Q: How can an antibody grip a site where exposed leucines, methionines, prolines and a tryptophan lie among polar side chains and open loop backbone? The target is an alpha/beta hydrolase from Xanthomonadaceae, and the binder is an antibody Fv.

The target sequence is: MRREVSQLGDVPARLQRLLGLAQAAAQRGPVVLAGSSLGAYIAAQVSLQVPVRGLFLMVPPTRMGWMPALDAAPVPISIVHAWHDELIPAAEVIAWAQARAARLLLVDDMHRLGGHVEASARAFAELLETL

The starting design is: VH: EVQLLESGGGLVQPGGSLRLSCAASGFTFSSYAMNWVRQAPGKGLEWVSSIDDIFDIPYYADSLKGRFTISRDNSKNTLYLQMNSLRAEDTAVYYCARIEGVSTDIWGQGTLVTVSS VL: QSVLTQPPSASGTPGQRVTISCTGTSSNSGFYSGVSWYQQLPGTAPKLLIYGDNKRPSGVPNRFSGSKSGTSASLAISGLRSEDFADYYCGTVDIGKFEIVFGGGTRLEIK

Co-folded model of the target and the binder:
Amino acid sequence: MRREVSQLGDVPARLQRLLGLAQAAAQRGPVVLAGSSLGAYIAAQVSLQVPVRGLFLMVPPTRMGWMPALDAAPVPISIVHAWHDELIPAAEVIAWAQARAARLLLVDDMHRLGGHVEASARAFAELLETL
Amino acid sequence: EVQLLESGGGLVQPGGSLRLSCAASGFTFSSYAMNWVRQAPGKGLEWVSSIDDIFDIPYYADSLKGRFTISRDNSKNTLYLQMNSLRAEDTAVYYCARIEGVSTDIWGQGTLVTVSS
Amino acid sequence: QSVLTQPPSASGTPGQRVTISCTGTSSNSGFYSGVSWYQQLPGTAPKLLIYGDNKRPSGVPNRFSGSKSGTSASLAISGLRSEDFADYYCGTVDIGKFEIVFGGGTRLEIK
Repeated sequence: MRREVSQLGDVPARLQRLLGLAQAAAQRGPVVLAGSSLGAYIAAQVSLQVPVRGLFLMVPPTRMGWMPALDAAPVPISIVHAWHDELIPAAEVIAWAQARAARLLLVDDMHRLGGHVEASARAFAELLETL
Repeated sequence: EVQLLESGGGLVQPGGSLRLSCAASGFTFSSYAMNWVRQAPGKGLEWVSSIDDIFDIPYYADSLKGRFTISRDNSKNTLYLQMNSLRAEDTAVYYCARIEGVSTDIWGQGTLVTVSS
Repeated sequence: QSVLTQPPSASGTPGQRVTISCTGTSSNSGFYSGVSWYQQLPGTAPKLLIYGDNKRPSGVPNRFSGSKSGTSASLAISGLRSEDFADYYCGTVDIGKFEIVFGGGTRLEIK
């Protein structure tokens, strides 16, 4: 299973790079996309264009002004979010996850998720085991 | 009532610089993405730049990269456009505009920038 | 490079219905947002008429309507009035490039 992770950098270039990588990887086998924050938004958008087996989204922005609201392919989705996220209200992520029956782990943290690196890694591994 | 008031336009020589300001009132400025859209005399609308409300990430039309900088000061309810290395083709009315969802829902009256020798 | 194509002009008589087309509003890659339409009366700033392909903001009369099919969007104006003399622009977001794109505009003449 191919794994592609969105990273920091020039935002339009990052989307185009992830799209290209995901397209190439999908020709060689099943693909899972993962991303954090803006990277989660990008991964979800790419899933609408490239067939993927699953999505792992950390602190996803449910809205991003001037861009369409967060949307994703109808595939298994696992989310890690923070109760005290100062940028993206947890209530919005809860509603988004509920509408899609996505797996959601909420942790006692803020947008950076700095105190929960191991919990996030375990959540990602659990998603991969279900695919 | 929602208002956007642009200022800072005027006459400038090629190669010069100009800073536009946009004063916002009547809404929670920090909760909205904002943009600049320009219109050269007798021409259509051309997107210049946007800045989001979550991450304050700026975005620019490709033809303007490196010359223009969008910024915002939420404490002053003000949007800015710094324009450097100006050219004659930058002559236009510059509109400050609010974004709701993916649409530009509120427009200022515009400020004219003229780039001429 | 995203391009939205509109006819440069359209015309009608009072009471008629006209449509203004906007082509290129979606690509085969599917990275465009919903379509907006803007009215610009002579000497004034643009005003939002239609968002999300077919929705009207408060205060816009229902004789303005929008639709989208495939790569084309249309603005329809029924019951034309002399005050509808304006330029009309379609707009969308190119999600793949993080850009706002406007059509070239259509000048509507009322004869």

A: It has to cover the greasy surface without stranding polar groups away from water. Every structure here, and every verdict on binding, is computed rather than measured. H: and L: mark the binder's heavy and light chains, and target residues have no prefix. Numbering runs sequentially along each chain.

Q: What do H:Ile99 to Phe, L:Val93 to Leu and L:Phe98 to Trp together do to affinity?

A: They are predicted to reduce it. H:Phe99 still meets Trp66, while L:Leu93 shifts from Met67 to Trp66 and Pro68. In CDR-L3, L:Trp98 keeps Val11, Pro12, Leu15 and Met67 but loses Met64 and Trp66, and the hydrogen bond from L:Gly96 to Gln16 disappears. All three side chains grow, so crowding is plausible.

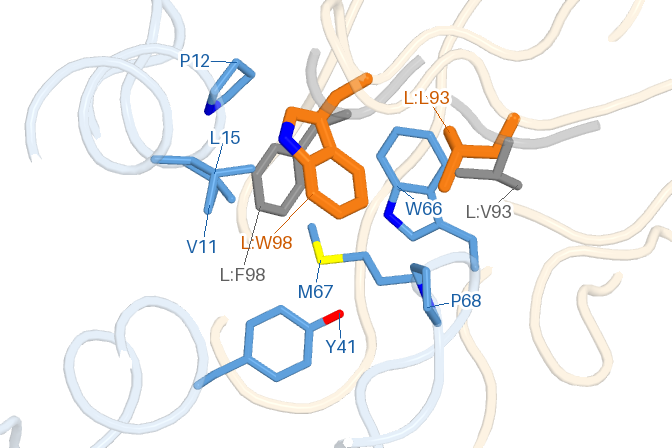
L:Phe98 to Trp and L:Val93 to Leu near Trp66 and Met67, with old side chains gray, new ones orange and target residues blue. These views use one predicted model apiece and draw its polar contacts as dashes; a bond that most other predictions lack is treated as absent in the text.

Q: Is H:Asp53 to Tyr with H:Ile54 to Tyr an improvement or a regression from the start?

A: A large predicted regression. In CDR-H2, H:Tyr53 replaces a salt bridge to Arg63 with a hydrogen bond, and rests against Gly65 instead of bonding to its backbone. H:Tyr54 firms up faint contacts with Arg63 and Leu87 and bonds to Glu92, but H:Gly101 loses its backbone bond to Trp66. The added aromatic surface may not repay the lost polar interactions.

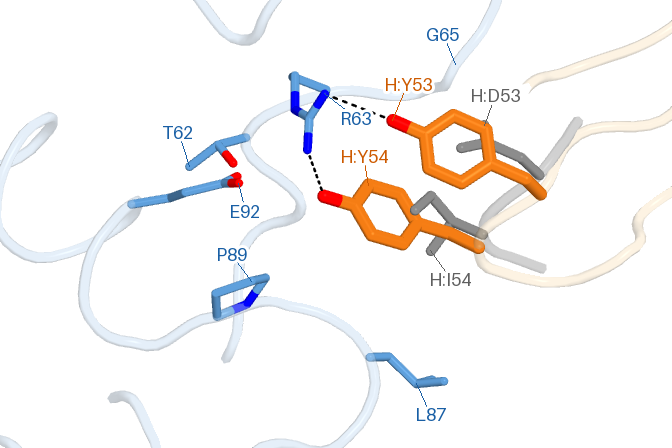
H:Asp53 to Tyr and H:Ile54 to Tyr, with Arg63, Gly65, Leu87 and Glu92.

Q: Do H:Phe55 to Lys, L:Phe31 to Tyr and L:Ile100 to Met compromise binding?

A: Yes, severely, in the prediction. Originally H:Phe55 covers Pro61, Met64 and Leu87, L:Phe31 covers Leu15, Leu19 and Gln49, and L:Ile100 meets Trp66. The variant cannot be placed reliably, so its contacts are unknown. Lysine on a hydrophobic patch is only a suspect.

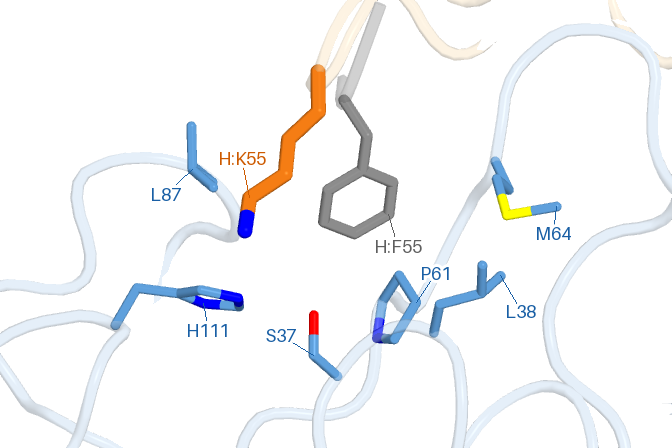
H:Phe55 to Lys, overlaid on the earlier design's pose beside Pro61, Met64 and Leu87.

Q: How do H:Tyr59 to Asp and L:Ser29 to Asn affect affinity?

A: Predicted affinity decreases. H:Tyr59 spans Val11 and Trp66, whereas aspartate reaches only Trp66, and L:Asn29 gives up a faint touch on Gln49. Heavy-chain hydrogen bonds to the backbone of Gly65 and Trp66 also go, although L:Phe98 gains one to Trp66. A short, charged group probably covers this nonpolar surface poorly.

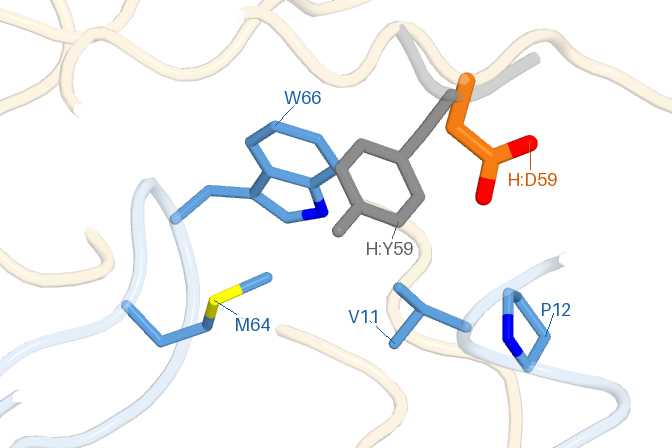
H:Tyr59 to Asp, with Val11, Pro12 and Trp66.

Q: What do H:Phe55 to Tyr, L:Ser33 to Asp and L:Val93 to Met do?

A: They sharply reduce predicted affinity. H:Tyr55 retains the ring's contacts and adds a hydrogen bond to Ser37, L:Asp33 sits more firmly against Pro68, and L:Met93 moves from Met67 to Trp66. These contacts do not explain the drop, though stripping water from the new polar groups could be costly.

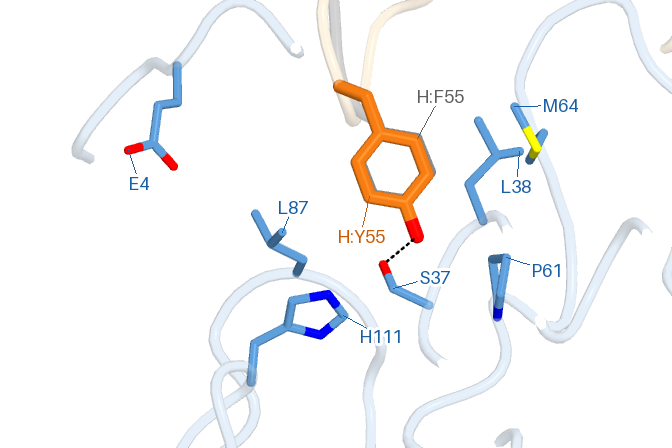
H:Phe55 to Tyr, with Ser37, Pro61, Met64 and Leu87.

Q: Is H:Phe55 to Glu with L:Phe31 to Trp a step forward or back?

A: Back, as modelled. Glutamate bonds to Ser37 but abandons Pro61, Met64 and Leu87. In CDR-L1, tryptophan keeps Leu15 and Gln49 but loses Leu19. Reduced hydrophobic coverage is a likely cause, even with H:Ile54 now resting on Leu87.

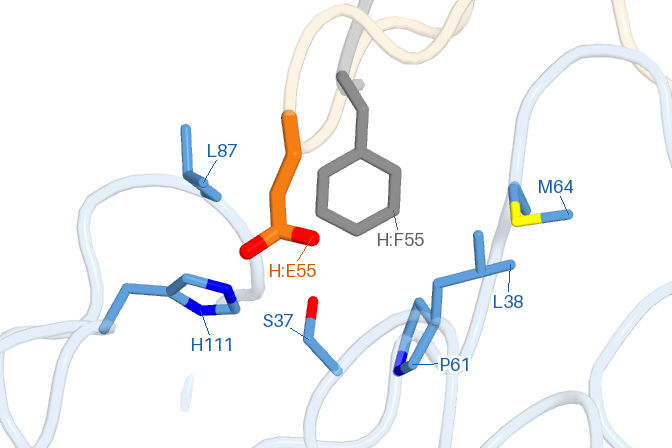
H:Phe55 to Glu, with Ser37, Pro61, Met64 and Leu87.

Q: Do H:Ile54 to Glu, H:Phe55 to Ile and L:Ser33 to Arg weaken binding?

A: Yes, the predicted loss is large. Charges replace residues that only graze the target, H:Ile54 at Arg63 and Leu87 and L:Ser33 at Pro68, and the ring over Pro61 is removed. No dependable pose emerges to show which matters. The starting design remains the best design so far.

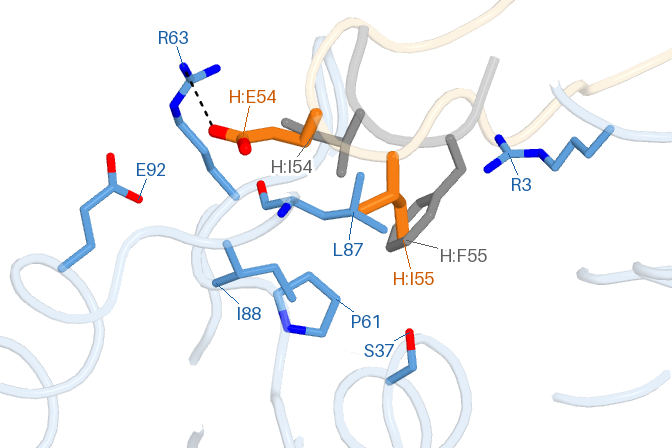
H:Phe55 to Ile and H:Ile54 to Glu, with Pro61, Arg63 and Leu87.

Q: What is the effect of H:Gly101 to Asp with L:Glu99 to Ser?

A: Predicted affinity increases, and both substitutions are carried forward. The contacts offer no clear reason. In CDR-H3, H:Asp101 loses glycine's backbone bond to Trp66 and only brushes Gly65, Trp66 and Met67, while H:Asp53 loses its bond to Gly65. L:Ser99 grazes Trp66 just as glutamate does.

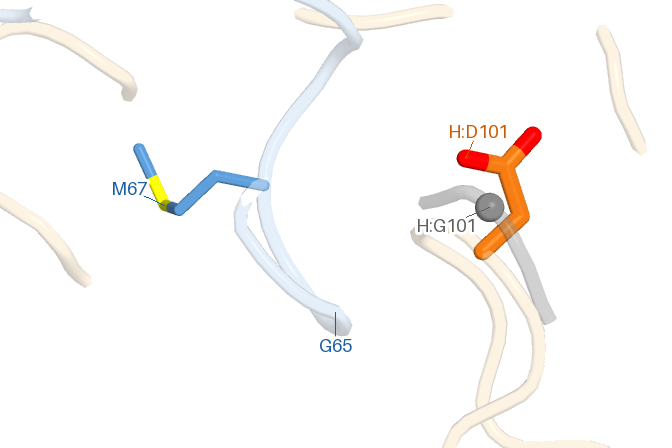
H:Gly101 to Asp, with Gly65 and Met67.

Q: On that new background, what do L:Ser29 to Gly and L:Ile95 to Val do to affinity?

A: They leave it about the same in the prediction, and are not kept. L:Gly29 gains a marginal touch on Gln49. L:Val95 reaches Gln45, Met67 and Pro68 just as isoleucine does, suggesting that the extra carbon is dispensable.

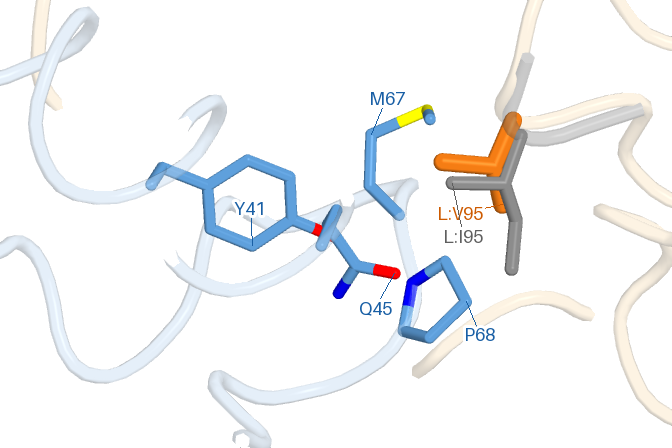
L:Ile95 to Val, with Gln45, Met67 and Pro68.

Q: Is H:Tyr59 to Leu with L:Gly96 to Asn an improvement or a regression?

A: A predicted regression. H:Leu59 keeps Trp66 but trades Val11 for Pro12. L:Asn96 bonds to Gln49 in place of glycine's backbone bond to Gln16. Either the flat ring or glycine's backbone freedom may be missed.

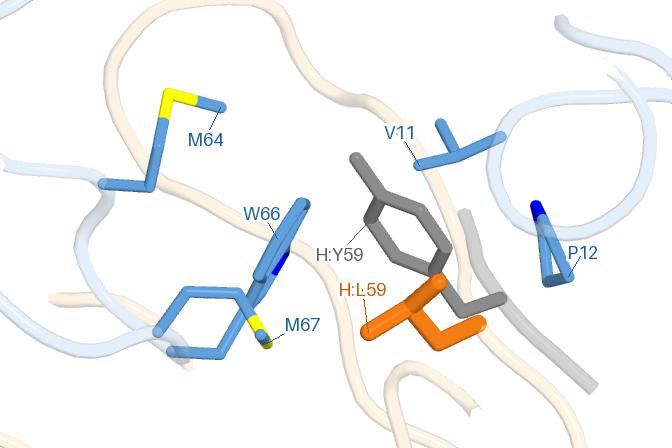
H:Tyr59 to Leu, with Val11, Pro12 and Trp66.

Q: Do H:Asp101 to Ala and H:Val102 to Ala compromise binding?

A: No, the design is predicted to roughly match the best design so far, which stays in place. H:Ala101 only skims Gly65, and H:Ala102 keeps Pro68 but releases Met67. Elsewhere, H:Ile57 picks up Val11 and L:Ser33 picks up Pro68. Neither replaced side chain seems essential on this background.

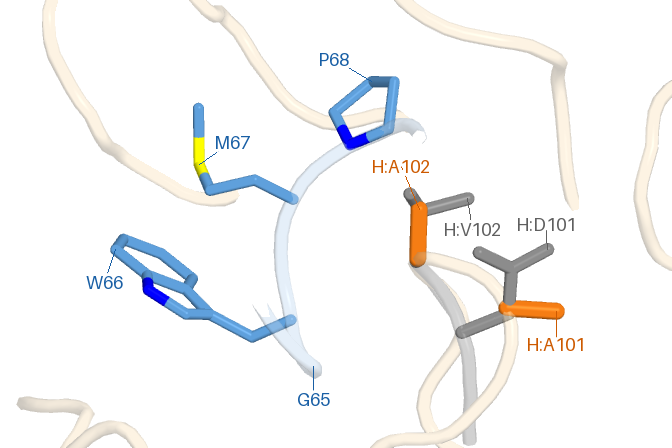
H:Asp101 to Ala and H:Val102 to Ala, with Gly65, Met67 and Pro68.

Q: How does affinity respond to H:Ser30 to Asp with H:Val102 to His?

A: It is predicted to decrease. Position H:30, in CDR-H1, has no lasting contact either way, and histidine meets Met67 and Pro68 as valine does. The contacts leave the loss unexplained, although a larger, more polar ring may suit that surface less well than valine or alanine.

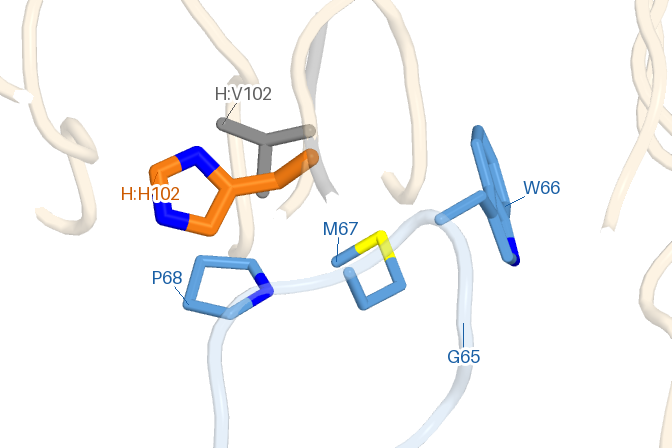
H:Val102 to His, with Met67 and Pro68.

Q: What do H:Thr104 to Arg, L:Gly30 to Leu and L:Ile95 to Val do?

A: They greatly raise predicted affinity, and all three join the best design so far. Neither H:104 nor L:30 holds the target steadily before or after, and L:Val95 keeps Gln45, Met67 and Pro68. The differences lie elsewhere. In CDR-H2, H:Asp52 gains Trp66, H:Phe55 gains Leu38 and H:Ile57 gains Val11. Meanwhile H:Val102 leaves Met67 and Pro68, and L:Phe98 stops packing against Trp66. The loops may be settling differently, but no single substitution can take the credit.

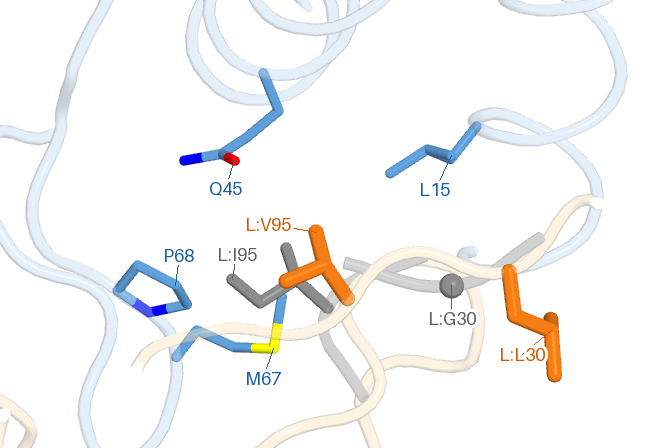
L:Ile95 to Val and L:Gly30 to Leu, with Leu15, Gln45, Met67 and Pro68.

Q: Is a design with H:Ile99 to Tyr, H:Asp101 to Phe and L:Val93 to Leu better or worse than that?

A: Far worse, by prediction. In the best design so far, H:Ile99 bonds backbone to backbone with Trp66, while H:Asp101 bonds to the backbones of Gly65 and Ala69 and leans on Pro68. All those bonds vanish: H:Tyr99 merely rests on Trp66, and H:Phe101 finds no stable partner. L:Leu93 adds Pro68 to Trp66 and Met67. The added bulk probably keeps CDR-H3 from lying close along the target loop.

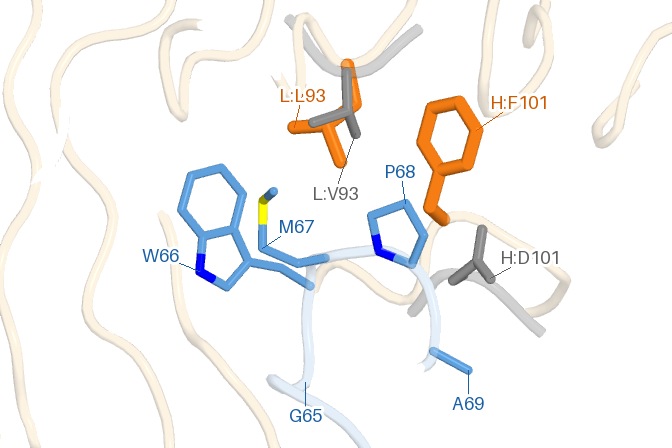
L:Val93 to Leu and H:Asp101 to Phe, with Gly65, Trp66, Pro68 and Ala69.

Q: Do L:Gly96 to Ile and L:Phe98 to Val compromise binding?

A: Yes, heavily, as computed. L:Ile96 keeps the backbone bond to Gln16 and adds Leu15, Leu19 and Gln49. L:Val98, however, loses Leu15 and Tyr41, and touches Trp66 without the former hydrogen bond. H:Ala33 and H:Asp52 also leave Trp66. Valine may underfill the ring's space, though the isoleucine could also strain the loop.

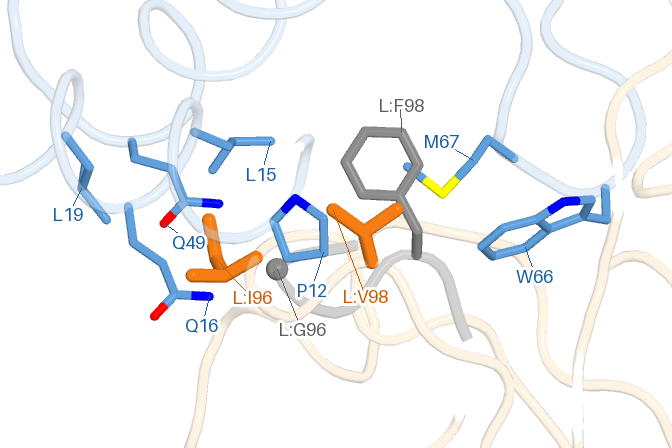
L:Phe98 to Val and L:Gly96 to Ile, with Leu15, Gln16, Trp66 and Met67.

Q: What effect do H:Asp53 to Lys, L:Phe31 to Leu and L:Ser99 to Arg have?

A: Expected affinity decreases. H:Asp53 only grazes Arg63 on this background, whereas lysine lies against Arg63 and Met64, and H:Phe55 loses Met64. L:Leu31 lets go of Leu15 and Gln49, while L:Arg99, like serine, hardly reaches Trp66. Repulsion from Arg63 and the missing ring are both plausible causes.

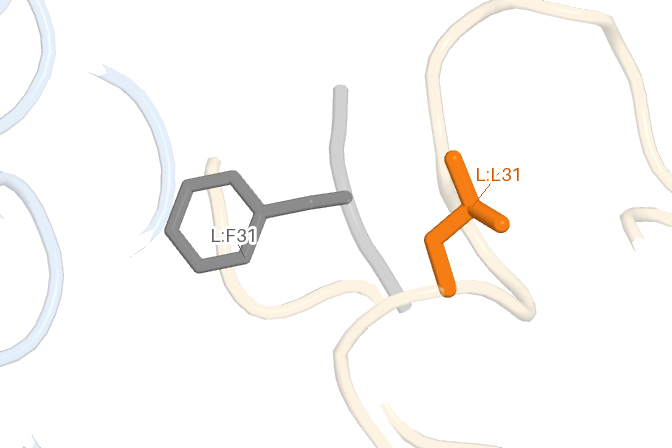
L:Phe31 to Leu, with the old binder overlaid on the new pose and no target residue near enough to draw.

Q: Which design comes out best overall?

A: The one carrying H:Gly101 to Asp, H:Thr104 to Arg, L:Gly30 to Leu, L:Ile95 to Val and L:Glu99 to Ser. It is predicted to bind far better than the start, and its interface is modelled with confidence.

Its sequence is: VH: EVQLLESGGGLVQPGGSLRLSCAASGFTFSSYAMNWVRQAPGKGLEWVSSIDDIFDIPYYADSLKGRFTISRDNSKNTLYLQMNSLRAEDTAVYYCARIEDVSRDIWGQGTLVTVSS VL: QSVLTQPPSASGTPGQRVTISCTGTSSNSLFYSGVSWYQQLPGTAPKLLIYGDNKRPSGVPNRFSGSKSGTSASLAISGLRSEDFADYYCGTVDVGKFSIVFGGGTRLEIK

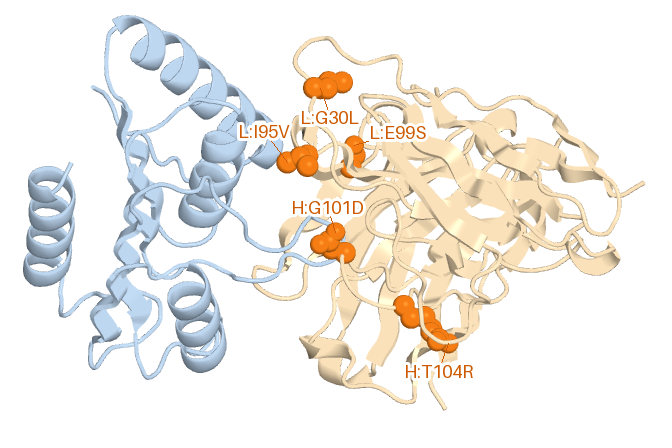
The whole final complex, with the target pale blue, the binder pale orange and side chains that differ from the start as orange spheres.

Q: What does this target want from a binder?

A: The predictions favor a close fit around the loop from Gly65 to Ala69. Trp66 is surrounded by H:Ala33, H:Ser50, H:Asp52, H:Tyr59, H:Ile99, L:Val93 and L:Ile100, while H:Ile99, H:Asp101 and L:Phe98 supply hydrogen bonds to the loop. Modest aliphatic side chains suit H:99, L:93 and L:95. Aspartate is favored at H:101, though alanine is tolerated on an earlier background.

They also favor aromatic rings on the neighboring hydrophobic patches: H:Phe55 over Leu38, Pro61, Met64 and Leu87, H:Tyr59 and L:Phe98 over Val11 and Pro12, and L:Phe31 over Leu15. Designs fare worse when they replace those rings, even with other aromatics, enlarge H:99 or L:93, or give up H:Asp53 or L:Gly96. Positions without direct contact, such as H:104 and L:30, are worth exploring. Since every design changes several residues, each of these preferences is an inference from combinations.